The target is an SDR family NAD(P)-dependent oxidoreductase from Actinomycetes.

Target sequence: MEAAAAHVEHEFGRLDLLINNAAISRDQERTPSRLPVADLRAVYETNVIGVVAVTNAMLPLLRRSEAGRVVNVSSGLGTFAFLADQESEWRQYATLLGYNSSKAALNAVTLIYAEELRDTPIKVYAVAPGFCATDLNGFIGTLTAGEGGEHVARQATLPDARTGVFLSEQGGTNPW

Starting binder, a 67-residue minibinder: MIIIDVQKDPDDPDVDRVLVFKSDPDDPDDLVLVKEIRITPDGETSSISDVNEERLGDAIARALENS

Predicted structure:
């Protein structure tokens, strides 16, 4: 990642917006106590550790922007509000140990960087592409995936960014 | 405006893609892919290429489908 940052510095001189959009899921085993630890490690390496590594590598370039941003693509499935809600219509997704816990950790990472950078122009926030974006009934084909991408792009490029928030695809904010 | 979208390669989850977008001077809301940097599992840069074929929202949508 450092070599990629060096190339961006050489060609473009700064970075205005970092979108951390790298994520994997390894939840083929949906019983948490049966999820292979190696699969959990792989999910955390990408969804948590990788985000930290990318953010640290790009931060010097973000400091060169007048209004730098770090936008973390998270999920409502990673909120403690969802994980604890026994009345949620989405309870069937509450047992995705790797994905959901990694997005909860990413939400914490988002808040921690927002705290570090509070006294700078840099804003750090999370966005969600949409709860029904993948394998659900009511997901509208490839157009629904396109809508998720457009929601993330729009929220990442808002004219007035707020730090330390989790933006909802439906407008407003999600709970953490 | 210089934008990076970091995602996994859709064909190889061990490879990271660093997609660099730039705002169009004629339409600041039009963000155009100008560079792709591919990073191998050992952190080495495997390729750097000039591209101009993908919008930010479409790139994000493709990554979401492959998650």
């Amino acid at each position: 990642m450092e070599a990629a940052a060096a190339h961006v510095e050489h060609e473009f001189g700064r970075l205005d917006l970092l979108i951390n959009n790298a994520a994997i899921s390894r939840d083929q085993e949906r019983t948490p106590s049966r999820l292979p630890v190696a699969d959990l490690r792989a999910v955390y390496e990408t969804n948590v550790i990788g985000v930290v590594a990318v953010t640290n590598a790009m931060l010097p370039l973000l400091r060169r922007s007048e209004a730098g941003r770090v936008v973390n693509v998270s999920s409502g499935l990673g909120t403690f509000a969802f994980l604890a809600d026994q009345e949620s219509e989405w309870r069937q997704y509450a047992t995705l140990l790797g994905y959901n816990s990694s997005k909860a950790a990413l939400n914490a990472v988002t808040l921690i960087y927002a705290e570090e950078l509070r006294d700078t122009p840099i804003k750090v926030y999370a966005v969600a592409p949409g709860f029904c974006a993948t394998d659900l009934n009511g997901f509208i084909g490839t157009l629904t995936a396109g809508e998720g991408g457009e929601h993330v792009a729009r929220q990442a490029t808002l004219p007035d960014a707020r730090t330390g928030v989790f933006l909802s695809e439906q407008g407003g904010t999600n709970p953490w | 405006m210089i934008i990076i979208d970091v995602q996994k390669d859709p064909d190889d989850p061990d490879v990271d893609r660093v997609l660099v977008f730039k705002s169009d001077p004629d339409d600041p809301d039009d963000l155009v892919l100008v560079k792709e940097i591919r990073i191998t599992p050992d952190g080495e840069t495997s390729s750097i290429s000039d591209v101009n074929e993908e919008r930010l929202g479409d790139a994000i949508a493709r990554a979401l489908e492959n998650s």

Every structure and every effect on binding described here comes from computation, not from experiment.

## Round 1: V15I + L56I

Binder V15 sits in a loop with no steady hold on the target, while L56, in the binder's helix, rests against target I19 and A153. The pair is predicted to be tolerated, and the starting design remains the current lead. I15 makes no lasting contact either, and I56 only grazes leucine's two partners, so a looser fit here seems to cost little.

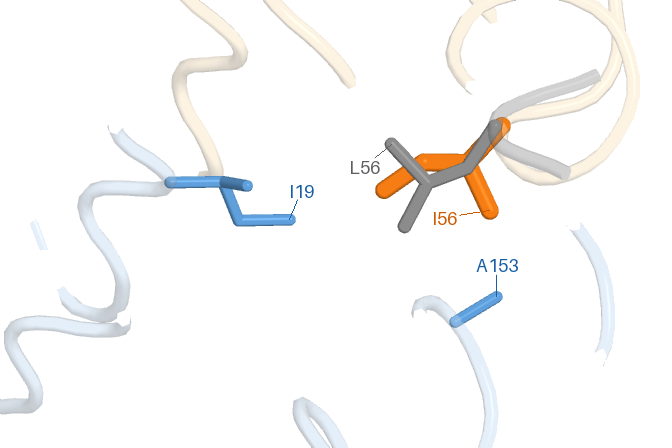
Binder swap L56I beside target I19 and A153, with the old side chain in gray, the new one in orange and target residues in blue. Here and below, any dashes link polar atoms that lie close in one sampled model; the text follows the consensus of the predictions, so the two can differ.

## Round 2: M1T + V18I

The binder's M1 lies against target D16, and V18, in its second strand, touches the target's own M1. Predicted affinity is essentially unchanged, and neither swap is kept. Both new residues retain those partners, which suggests that neither contact depends on an exact side-chain size.

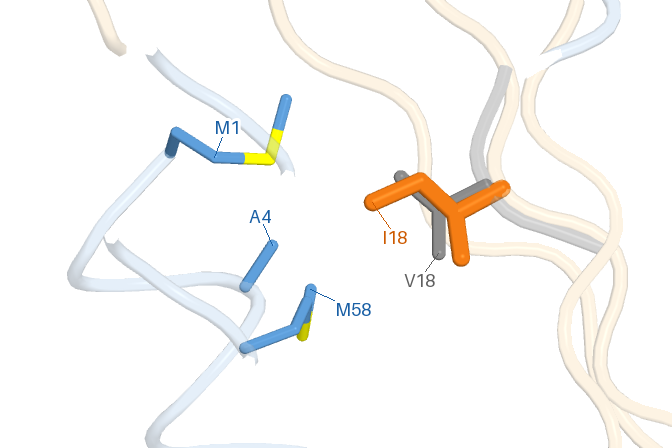
Binder swap V18I with target M1, A4 and M58.

## Round 3: I2M + L64I

I2, in the binder's first strand, leans on target F12 and hydrogen-bonds to the backbone of target D16 and L17. The helical L64 touches target P129 and G148. Predicted affinity falls, so the current lead stays. M2 keeps isoleucine's contacts and I64 adds target C132 and A145, although binder M1 lets go of target D16. The contacts hardly explain the drop; one possibility is that methionine supports the strand less well than a β-branched residue does.

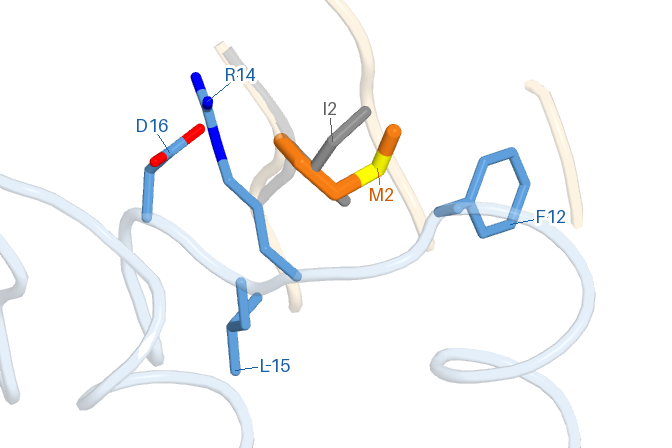
Binder swap I2M with target F12, R14, L15 and D16.

## Round 4: P13E + K35E

Binder P13, in a loop, just brushes target R26, and K35, in the third strand, forms a salt bridge with target E11. The combination is predicted to stabilize the complex and becomes the current lead. E13 lies against target I24 and forms a salt bridge with R26. E35 gives up the old bridge but touches and hydrogen-bonds to target H7, which binder S47 now contacts too. Each glutamate finds a suitable polar partner, so either or both could account for the gain.

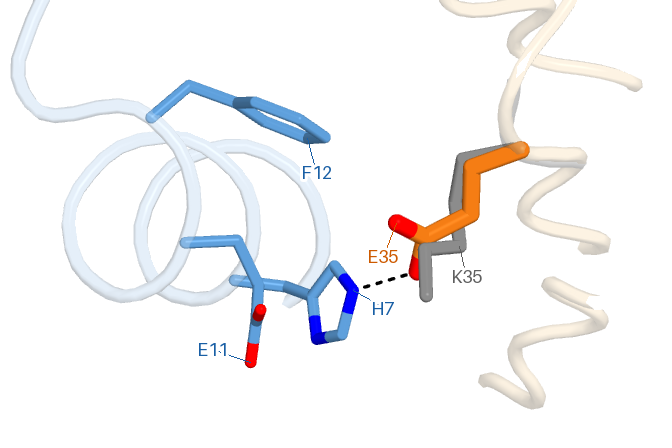
Binder swap K35E with target H7, E11 and F12.

## Round 5: M1L + D5N + D16G

On the binder, M1 touches target D16, D5 in the first strand hydrogen-bonds to target N21, and D16 in the second strand grazes target M1. Predicted affinity falls sharply, and all three swaps are discarded. L1 now lies loosely near target N21 and A22, N5 drifts toward target L15 and L17, and G16 has no steady partner. Binder I37 and S47 also lose target A4 and H7. The first strand appears to have docked differently, perhaps because glycine loosens the binder's sheet or because asparagine fails to hold D5's place.

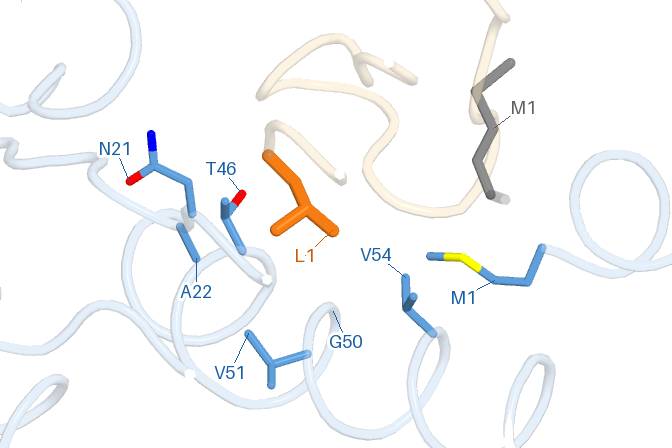
Binder swap M1L, with the old binder laid onto the new pose, and target M1, N21, A22, T46, G50, V51 and V54.

## Round 6: I4S + S67D

Binder I4 reaches from the first strand into a hydrophobic cluster of target V8, L15, L18 and M58, and the terminal S67 touches target A23. These swaps are predicted to be damaging and are dropped. S4 preserves the backbone hydrogen bonds to target L17 and I19, but of the cluster it reaches only L15. D67 trades A23 for a backbone bond to target L136. The likeliest cause is the small, polar serine leaving a greasy pocket underfilled, though the aspartate may contribute.

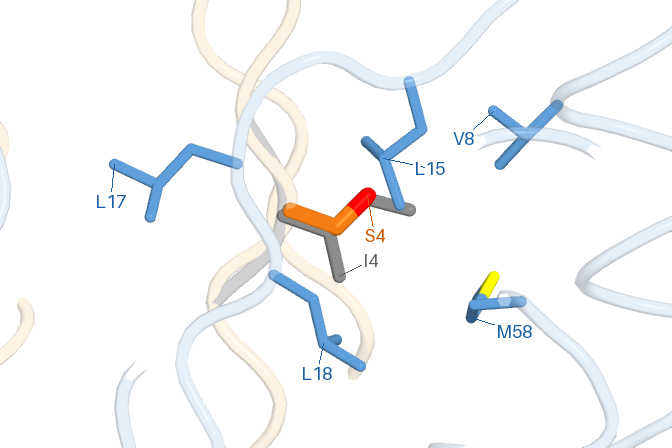
Binder swap I4S with target V8, L15, L17, L18 and M58.

## Round 7: K8Q + D58I

K8, at the end of the binder's first strand, rests on target T46, and the helical D58 sits near the like charge of target E150. Predicted affinity is lower, leaving the current lead in place. Q8 keeps T46 and adds target A22, while I58 has no steady contact. Removing a repulsion might have been expected to help, so the contacts do not explain this result. An exposed isoleucine may simply suit the helix poorly.

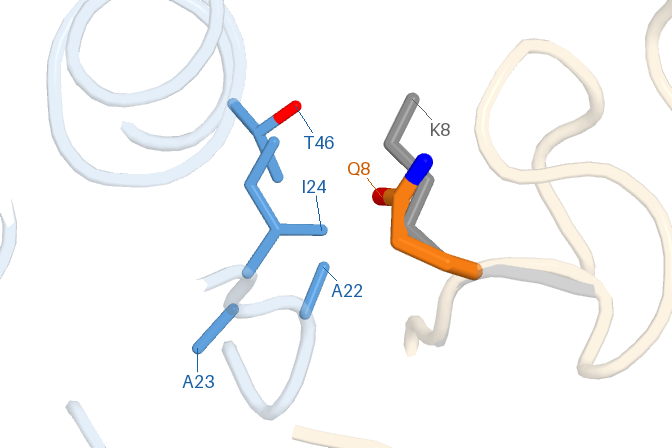
Binder swap K8Q with target A22, A23, I24 and T46.

## Round 8: I2A + D5Y + E13F

In the current lead, binder I2 touches target F12 and L15, D5 hydrogen-bonds to target N21, and E13 pairs with target R26 while touching I24. The set is predicted to destabilize the complex severely and is not kept. A2 loses L15 and the backbone bond to target L17. F13 retains I24 but cannot form the salt bridge. Y5 still bonds to N21 and also leans on target I19. Weaker strand pairing and the lost charge pair are plausible causes, though their shares cannot be separated from the tyrosine's.

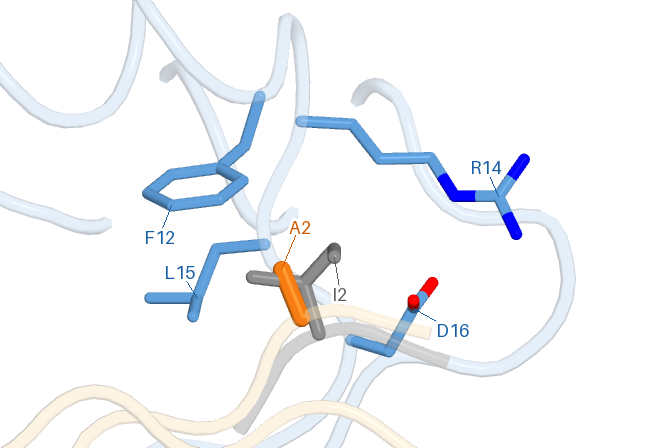
Binder swap I2A with target F12, R14, L15 and D16.

## Round 9: G57P + S67L

G57, early in the binder's helix, only skims target G149, E150 and A153, and binder S67 touches just target A23. Predicted affinity rises, making this the current lead. P57 settles against E150 and A153, and binder A61 gains target A145. L67 spreads across target A23, I24 and Y99 and forms a backbone hydrogen bond with L136. Both swaps add nonpolar surface where there was little, which probably helps, and proline may also stiffen the start of the helix.

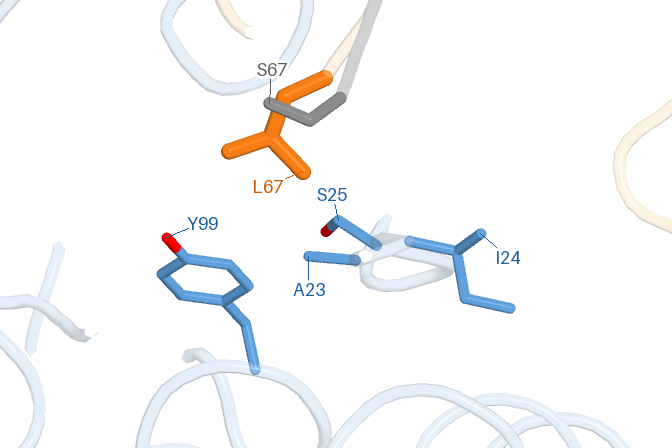
Binder swap S67L with target A23, I24, S25 and Y99.

## Round 10: Q7A + P57I + L67S

Q7, in the binder's first strand, lightly touches target N21 and A22, while P57 and L67 hold the contacts just described. The result is a lower predicted affinity, so the current lead stands. A7 grazes the same residues as glutamine. I57 keeps only target E150, neighboring binder L56 loses target A153, and S67 retreats to target A23 alone. Much of the previous round's packing is undone, which probably explains the decline without singling out one swap.

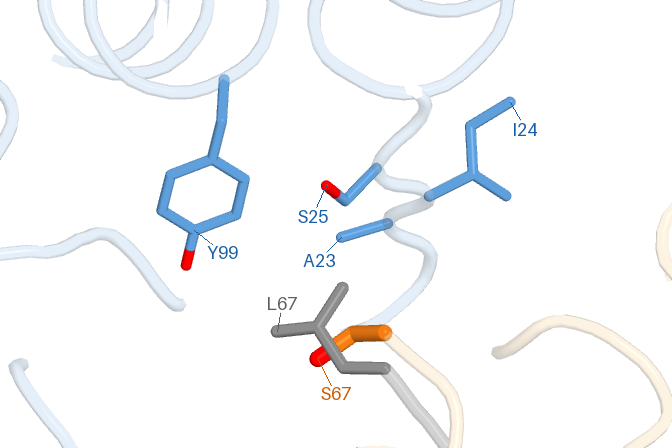
Binder swap L67S with target A23, I24, S25 and Y99.

## Round 11: I3V + S23P + I39V

These lie in the binder's first three strands: I3 touches target L17, S23 has no steady target contact, and I39 touches target M1. Together they are predicted to be advantageous and are carried forward as the current lead. Both valines keep their partners, and P23 stays off the interface. Elsewhere, binder D16 closes onto target M1 and binder T45 onto target A4. The smaller side chains may let the sheet sit closer, or proline may steady the fold; the local contacts alone give no answer.

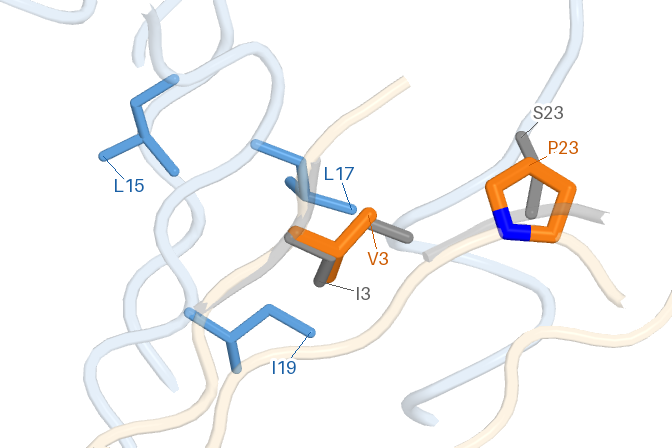
Binder swaps I3V and S23P with target L15, L17 and I19.

## Round 12: P57A + A61Q

In the binder's helix, P57 lies against target E150 and A153, and A61 against target A145. Predicted affinity holds about level, and the swaps are not adopted. A57 loses A153, Q61 adds target G146, and binder R55 forms a salt bridge with E150. Gains may offset the loss, but proline does not appear indispensable.

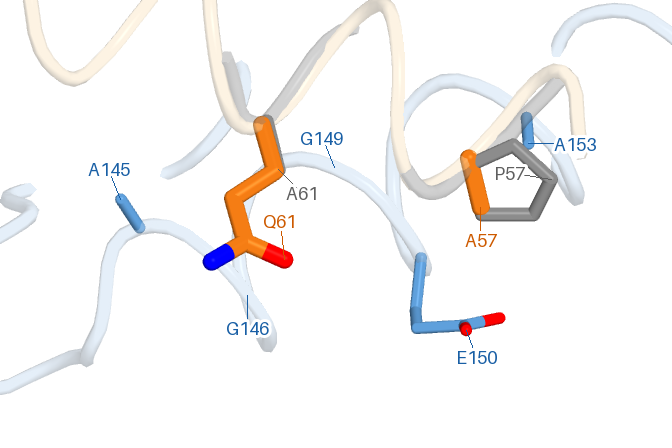
Binder swaps A61Q and P57A with target A145, G146, G149, E150 and A153.

## Round 13: I2Y + E13D + L56W

Binder I2 touches target F12 and L15, E13 bridges to target R26, and L56 rests on target I19 and A153. This trio is predicted to destabilize the complex and is set aside. Y2 keeps its backbone bonds but loses L15, and binder K22 and D5 lose their packing against target F12 and N21, respectively. D13 preserves the salt bridge, and W56 reaches further, to target L17 and A156. Despite that wider reach, the two bulky rings may disturb how the sheet seats.

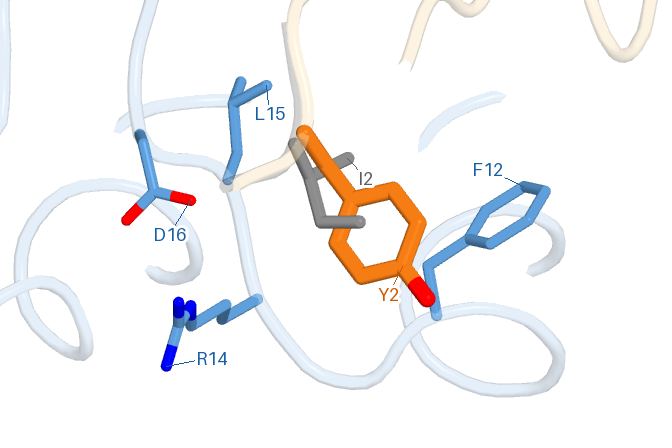
Binder swap I2Y with target F12, R14, L15 and D16.

## Round 14: V6I + K8L

Binder V6 touches target V54 and makes backbone hydrogen bonds with target I19, N21 and A22, while K8 rests on target T46. The swaps are predicted to be tolerated, with no gain to displace the current lead. I6 adds target L18 and L8 adds A22, but binder D5 loses target I19 and binder L67 loses its bond to target L136. These may cancel out. Position 8 apparently need not be charged, which points tentatively to D58I in round 7.

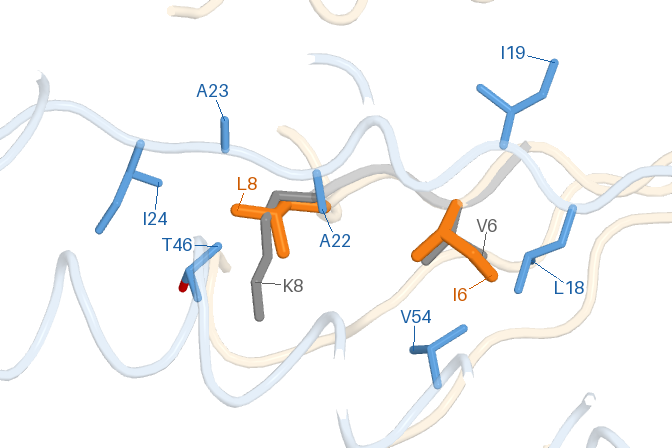
Binder swaps V6I and K8L with target L18, I19, A22, A23, I24, T46 and V54.

## Round 15: L64I + N66Q

Near the end of the binder's helix, L64 touches target P129 and G148, and N66 has no steady partner. There is no appreciable change in predicted affinity, and the current lead is retained. I64 again adds target C132 and A145, while Q66 stays free. Since L64I seems harmless here, I2M becomes the likelier cause of the drop in round 3, although the surrounding design has changed.

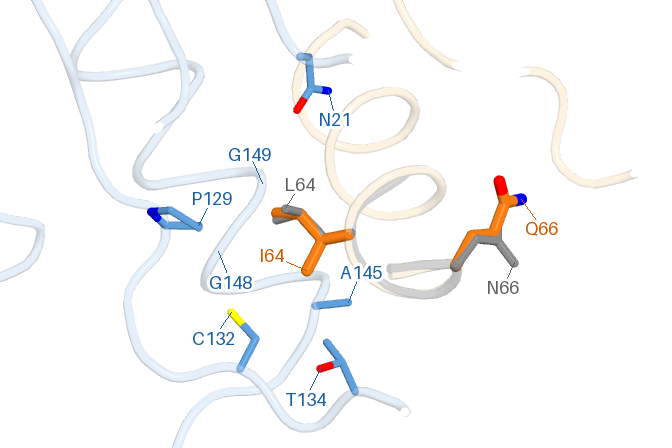
Binder swaps L64I and N66Q with target N21, P129, C132, T134, A145, G148 and G149.

## Round 16: K22R + L67V

K22, in the binder's second strand, lies against target F12, and binder L67 covers target A23, I24 and Y99 while bonding to L136. Predicted affinity stays about the same, so neither swap is taken up. R22 only brushes F12. V67 keeps A23 and Y99 but loses I24 and the backbone bond, and binder R55 again pairs with target E150. A smaller hydrophobic residue seems sufficient at the terminus, unless that salt bridge masks a loss.

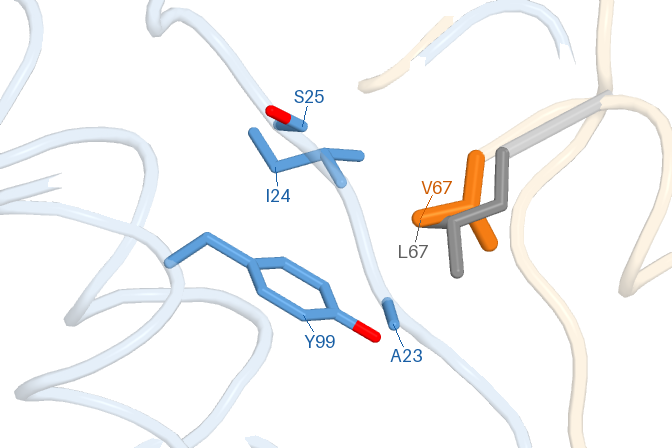
Binder swap L67V with target A23, I24, S25 and Y99.

## What the predictions favor

The best design overall comes from round 11 and carries I3V + P13E + S23P + K35E + I39V + G57P + S67L. Its predicted affinity is far higher than the starting binder's, and its interface is modelled with confidence.

Final binder: MIVIDVQKDPDDEDVDRVLVFKPDPDDPDDLVLVEEIRVTPDGETSSISDVNEERLPDAIARALENL

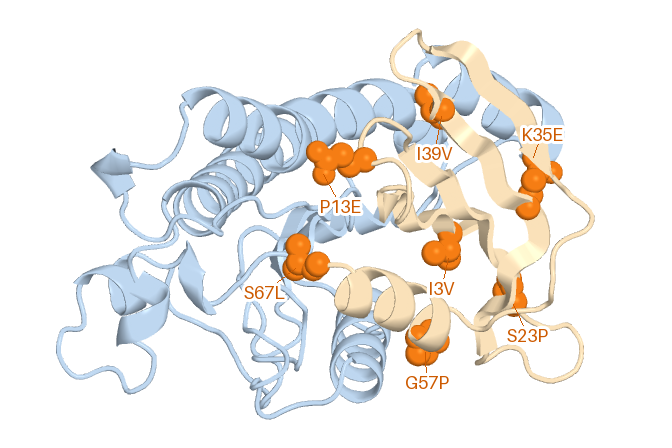
The whole final complex, with the target in pale blue, the binder in pale orange and the side chains that differ from the start as orange spheres.

The predictions favor a binder whose first strand pairs, backbone to backbone, with the target stretch from D16 to A22. That strand does best with branched hydrophobic residues: isoleucine at 2 against target F12 and L15, isoleucine at 4 in the pocket of target V8, L15, L18 and M58, and valine or isoleucine at 6 against target V54. Valines at binder 3 and 39 belong to the best combination.

Around this core, the favored polar residues are D5 at target N21, E13 opposite target R26 and E35 at target H7. The binder's helix presents aliphatic side chains at 56, 60 and 64 to target I19, P129 and the G148 to A153 stretch, with a compact proline or alanine at 57. Leucine or valine suits position 67, against target A23 and Y99.

The swaps to avoid, with the caveat that each was tested alongside others, are those replacing binder I2 or D5, or introducing a small polar residue at 4 or 67, phenylalanine at 13, glycine at 16, tryptophan at 56, or isoleucine at 57 or 58. Extra contacts alone do not reliably raise predicted affinity, so the pairing and packing of the first strand should be preserved first.